Substitutions in a minibinder against an Aeribacillus GreA/GreB domain protein

The target is the transcription elongation factor GreA/GreB C-terminal domain-containing protein from Aeribacillus.

Target sequence: MSHSTLSSLKTALREQLTLFQKQQNDRTSPIGRFYMNNQKKFLQYVRELEQLFNQEDEDIFTKVFIGATVKIVYLEEEDEETYTICFPEEADPDQGKISFLSPIGNQLLLEMRGNSIDLDIPGGKTAVKISEIHYLEK

Starting binder sequence: MKEEEKEKEIFKKLRKEYKRILRKIYFDFFPENFDITEEEYEEFAELFKAADKIEKAKNIKELLEIVEELKKIVRKLFEKLKEKLKQ

Predicted starting complex, target first:
């Protein structure tokens, strides 16, 4: 990843932070619904975004933010899936684009590359590993 | 390949594909996890639980019994999803 590409990604995430702050109380927006329905994770997400801009050496590719393409491995089935986390308006399951408010998109937020986590599904949990996190240029 | 080994491999592949399809329906149909009703969640829970039954099926007869149970759950869930799409 070039310095120019990293700078562009940080700019896009800074714009996302601004949008989060502006729409927090707008119940008609996806961001406002996130705040209304999971305030704890919302505040954690905003805090993590702010931390990116306070440290110049932070590798942003280690955590899932909205815009990430994430490869996970369902450990029991040895099955791989790739998801691009996006805003609901941009969701397109045929292209692997899922909303950050969806059952899996929301759970993946802030998860770290290399971690194994228990993903909540109806009736239980399933173990997955976050194997790759990638942010597309532009 | 022995017949028993072929049968086990078929059941393993079926379980994997069943879970993959079910995950796709659950994750894709609900763009917001906050819109899932308690009834829908429980019906999906029964469907995910059925994946374990498929793996434990010892023969085709047991598998067919599991399929009959699944039809009942899917029918109920499909009726509810149809109602949502009409809105």

All structures and outcomes here are computed predictions of the interface, not measurements.

We begin with R23→D in the binder's first helix, where the arginine lies against target Y74 and forms a salt bridge with target D79. The substitution is a large predicted loss for binding. No reliable bound arrangement emerges, probably because an attractive charge has become a repulsive one.

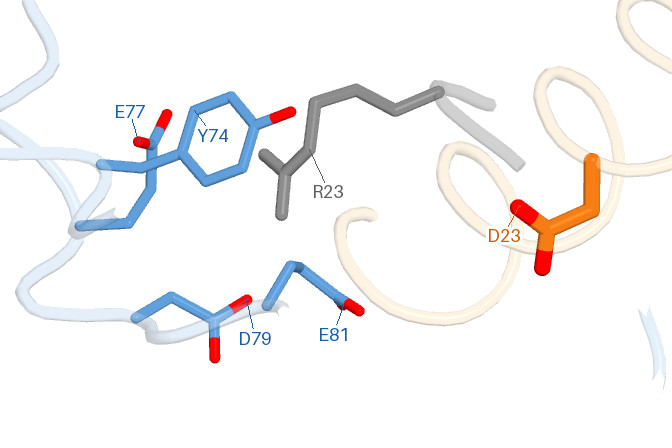
R23→D overlaid on the earlier pose near target Y74, E77, D79 and E81, with the old side chain gray, the new one orange and target residues blue. Throughout, dashed lines are the polar contacts of just the one model drawn; only those that persist from model to model count as bonds in the text.

Y41→K replaces a tyrosine in the binder's second helix that rests on target P122 and hydrogen-bonds to the backbone of target I121. With it, the binder is predicted to hold the target far less firmly. The complex cannot be placed with confidence; presumably a flexible lysine is a poor stand-in for a flat ring against proline.

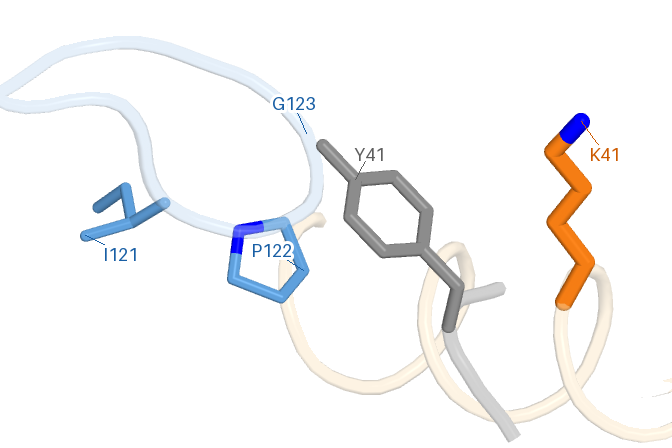
Y41→K overlaid on the earlier pose near target I121, P122 and G123.

In the loop between those helices, F34→D replaces a binder phenylalanine that leans on target N37. Compared with the starting design, it is predicted to enhance affinity, and D34 is carried forward. The aspartate hydrogen-bonds to N37, and binder K49 now meets target G123. A polar side chain may simply suit the asparagine's amide better.

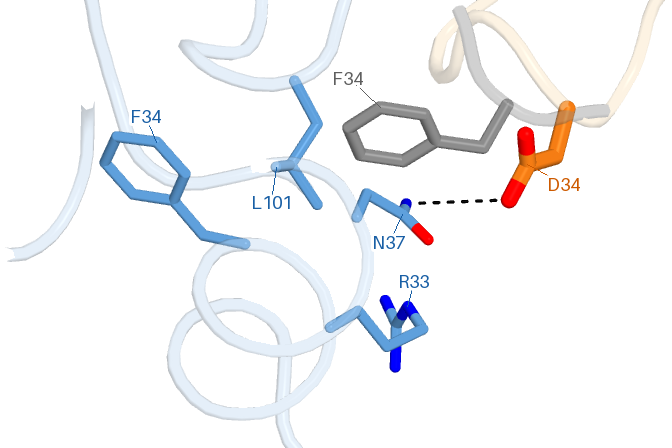
Binder F34→D beside the target's R33, F34, N37 and L101.

A45→I enlarges a residue in the binder's second helix that sits against target P122. The binder bearing it is expected to engage the target far less tightly than the best design so far. Its position on the target becomes uncertain, perhaps because the branched side chain has too little room.

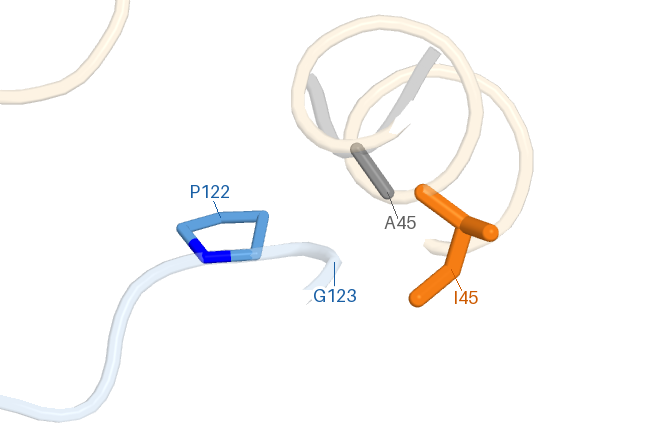
A45→I overlaid on the earlier pose near target P122 and G123.

A45→S puts a hydroxyl on that same methyl group facing P122. In the prediction, this greatly weakens binding. Again there is no dependable pose. Serine is hardly larger than alanine, so size alone seems insufficient, and the proline probably wants a nonpolar neighbour.

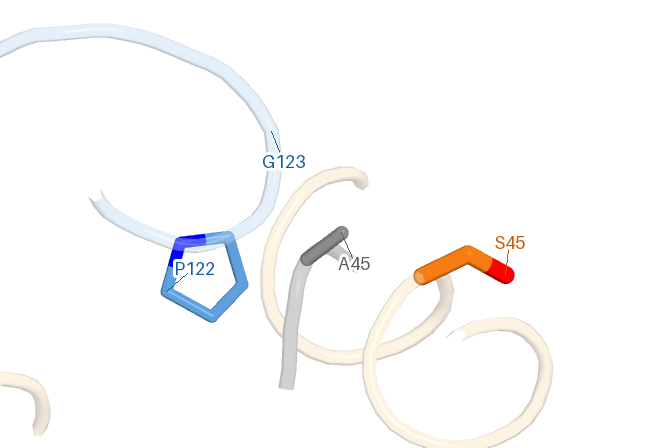
A45→S overlaid on the earlier pose near target P122 and G123.

R23→I returns to the binder arginine, which now pairs with target E77 as well as D79 while lying against Y74. This is a large predicted loss for binding, with no trustworthy placement. Isoleucine adds no negative charge, so losing arginine's charge and reach may be damaging enough by itself.

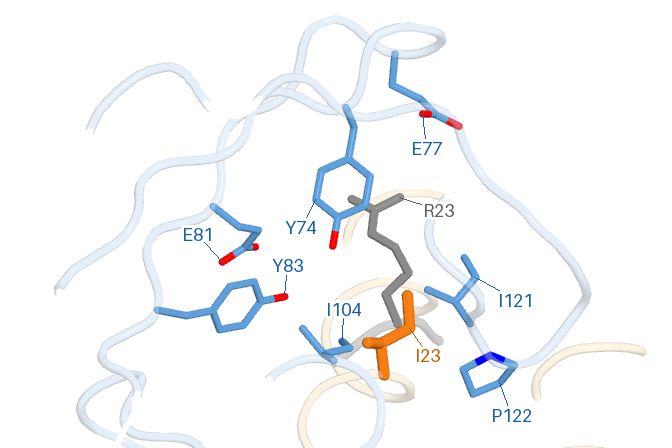
R23→I with target Y74, E77, E81, Y83, I104, I121 and P122.

One turn earlier in the binder's helix, R20→V removes a salt bridge to target D79. With valine, the binder is modelled as holding the target much less firmly. No convincing complex forms, so the cause is unclear, though valine is short and relatively unfavorable in a helix.

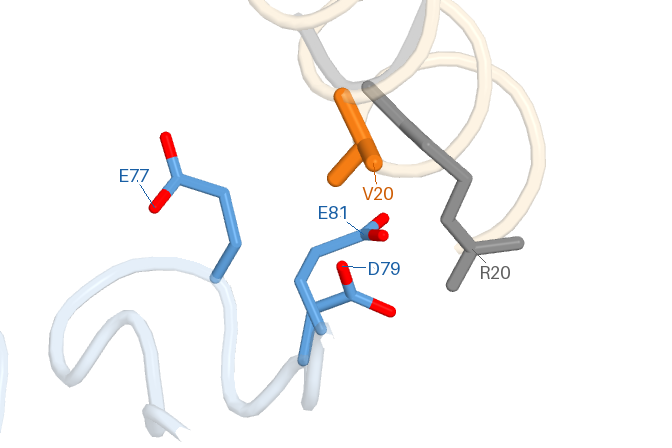
R20→V with target E77, D79 and E81.

R23→W offers a large ring in place of the binder arginine that touches target Y74, E77 and D79. Compared with the best design so far, it is predicted to reduce affinity sharply. The binding mode is unresolved. Taken with aspartate and isoleucine, this suggests that bulk cannot replace a long, positive side chain here.

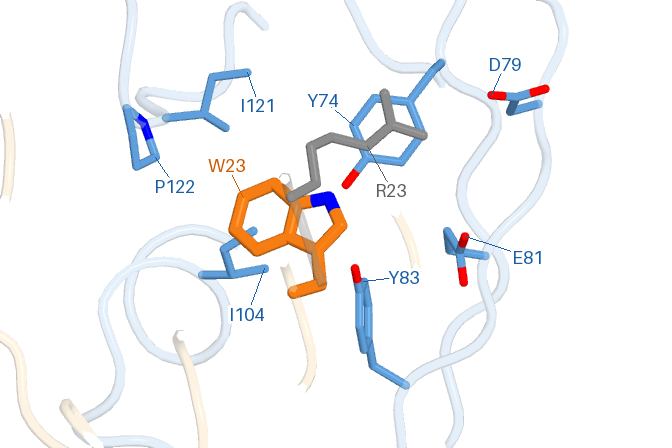
R23→W with target Y74, D79, E81, Y83, I104, I121 and P122.

F44→L changes another ring in the binder's second helix that contacts target P122. The binder bearing it is predicted to engage the target about as tightly as the best design so far, and F44 stays. Leucine still covers the proline, so a nonpolar side chain seems sufficient. Elsewhere, binder R23 trades target E77 for E81, and binder R15 and F27 gain packing against target E76 and Y83, respectively. Binder F30 leaves target P103, and binder N33 loses its backbone hydrogen bond to target L101. These shifts may roughly cancel.

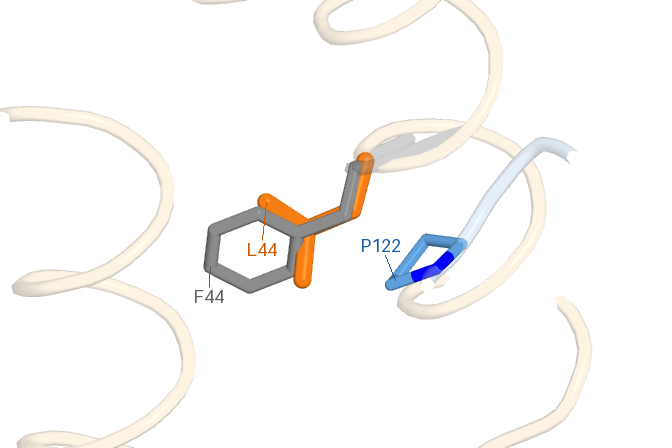
F44→L beside target P122.

K19→G removes a side chain in the binder's first helix that forms salt bridges with target E76 and E77 and lies along the latter. The computed effect is a severe weakening of binding, with no well-defined pose. Glycine gives up the charge pairing and tends to loosen helices, and either could contribute.

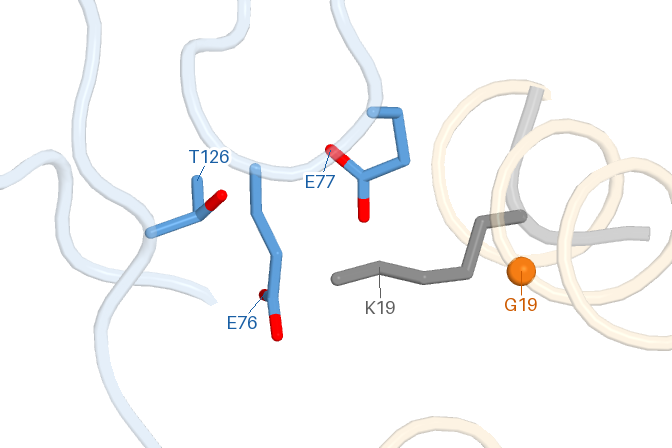
K19→G overlaid on the earlier pose near target E76, E77 and T126.

A45→G strips away the binder methyl group that touches target P122. This is a large predicted loss for binding, and the docking is unreliable. With larger, more polar and smaller replacements all faring badly, alanine seems to supply both a close nonpolar fit and good helix stability.

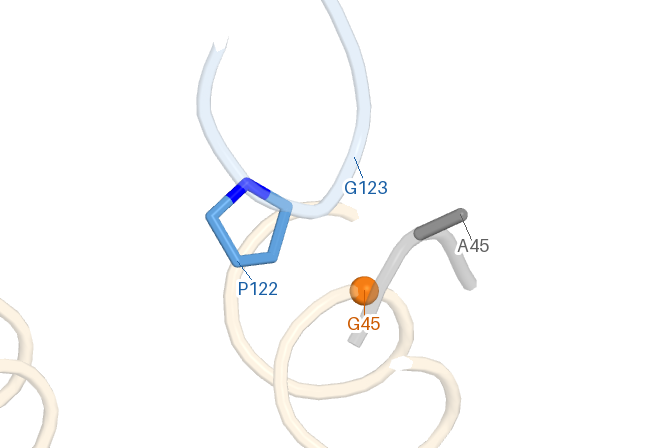
A45→G near target P122 and G123.

P31→G alters the binder loop, where the proline's backbone hydrogen-bonds to target S99 and to the backbone of target S102. With glycine, the binder is predicted to hold the target more firmly, so G31 joins D34. The S102 bond remains, while the S99 bond goes, as does the backbone bond between binder N33 and target L101. These contacts do not explain the gain; a freer loop may settle with less strain.

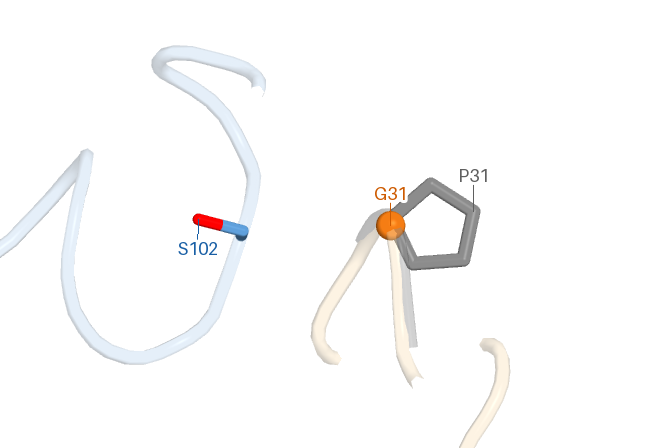
P31→G beside target S102.

D52→K reverses a charge in the binder's second helix. The aspartate began near target E76 but now has no consistent partner. Compared with the best design so far, lysine is predicted to reduce affinity greatly. No credible pose results, and direct contacts offer no explanation.

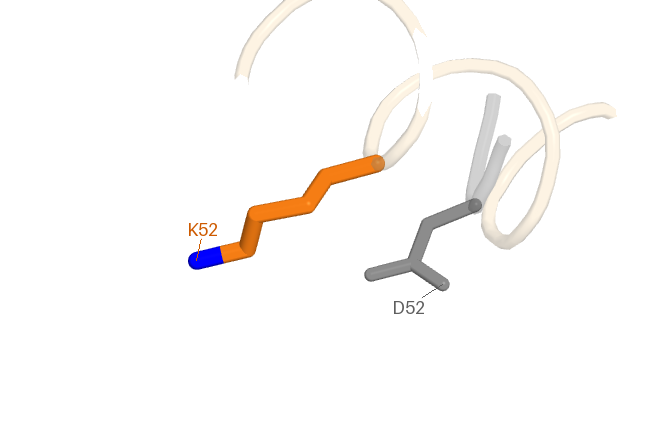
D52→K overlaid on the earlier pose, with no target residue close enough to draw.

Y41→K comes up again, now with D34 and G31 in place and the binder tyrosine only resting on target P122. This binder is expected to engage the target far less tightly than the best design so far. The lysine merely grazes P122. Binder K16 gains contact with target D79, and binder R20 swaps packing on D79 for salt bridges to D79 and E81, evidently without compensating. Both rounds point to the ring's cover of the proline as what matters.

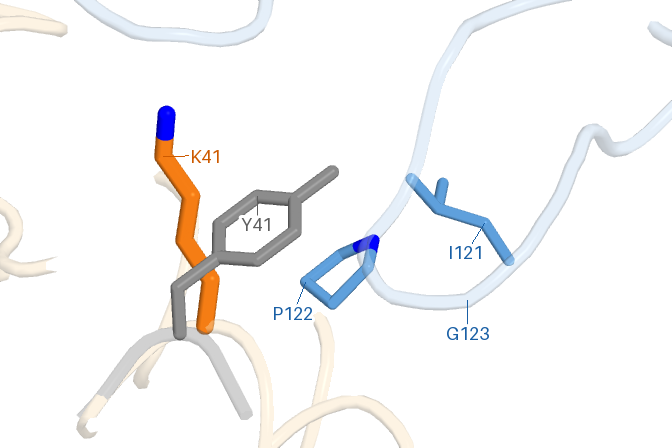
Y41→K beside target I121, P122 and G123.

R20→I replaces a binder arginine that at this stage lies against target D79 without a salt bridge. The substitution is predicted to strengthen binding, and I20 is kept. Isoleucine packs against both E77 and D79. The binder loop also shifts: G31 moves its backbone bond from target S102 to S99, E32 leaves target R33 for P88, and D28 approaches the like-charged target D94. Isoleucine's extra carbon may give packing that valine cannot, although valine was tried before G31 was present, when R20 still made a salt bridge.

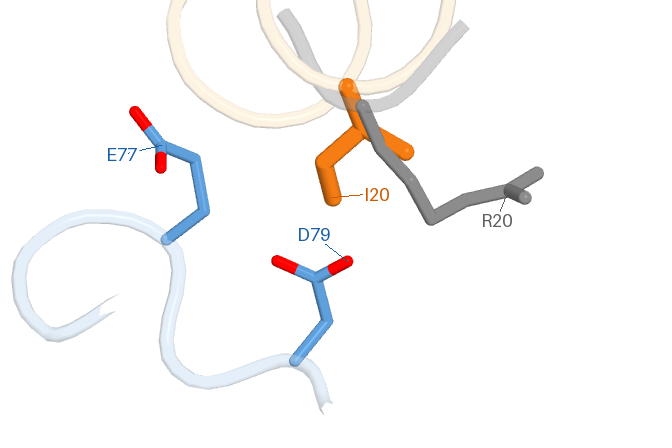
R20→I beside target E77 and D79.

E69→D shortens an acid in the binder's third helix that makes no lasting contact with the target. It is predicted to be roughly binding-neutral, and E69 stays. Aspartate finds no partner either, which fits a conservative change outside the interface.

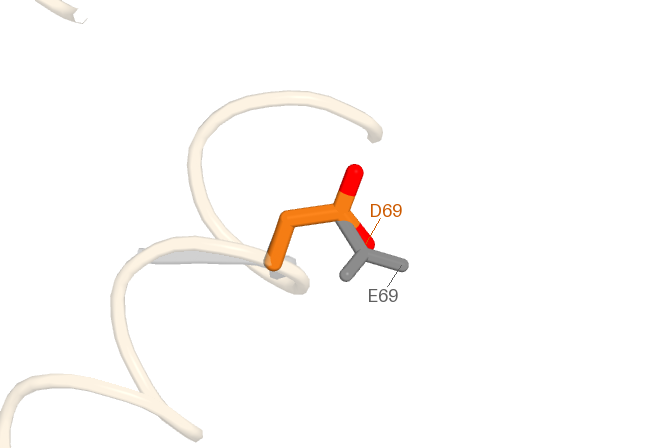
E69→D, with no target residue close enough to draw.

The best design overall carries R20→I, P31→G and F34→D. It is predicted to bind far better than the starting design, with a confidently modelled interface.

Final binder sequence: MKEEEKEKEIFKKLRKEYKIILRKIYFDFFGENDDITEEEYEEFAELFKAADKIEKAKNIKELLEIVEELKKIVRKLFEKLKEKLKQ

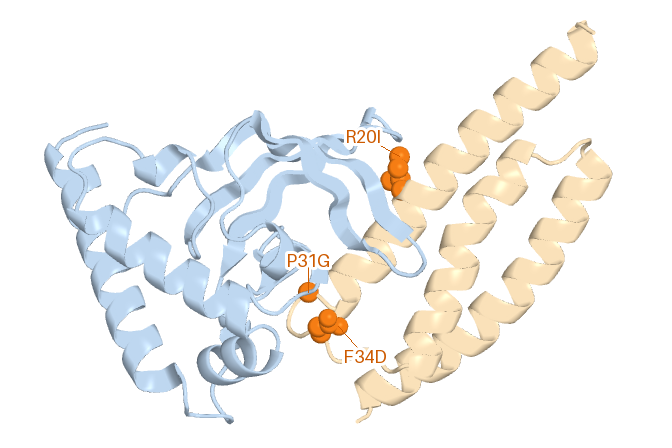
The final complex, with the target pale blue, the binder pale orange and the side chains that differ from the start as orange spheres.

The predictions favor a binder that meets the target's acidic stretch from E76 to E81 with long, positive side chains, particularly K19 and R23. Binder R15, K16 and K24 also form salt bridges there, though they were not varied. Between them, position 20 does well with isoleucine packing against target E77 and D79.

Around target P122, the predictions favor close nonpolar cover from the binder: tyrosine at 41, phenylalanine or leucine at 44, and alanine at 45. Binder Y26, F27, F30 and F48, all untested, extend this packing across target P103, I104, I121 and P122. In the binder loop, glycine is preferred at 31 and aspartate at 34, although D34 ends up against target P103, so its earlier bond to N37 may not be its whole value.

The substitutions to avoid are those that take the positive side chain from binder positions 19 or 23, disturb A45, or put valine at 20 or lysine at 41. Lysine at 52 is also strongly disfavored, so adding positive charge is not in itself a route to better predicted binding.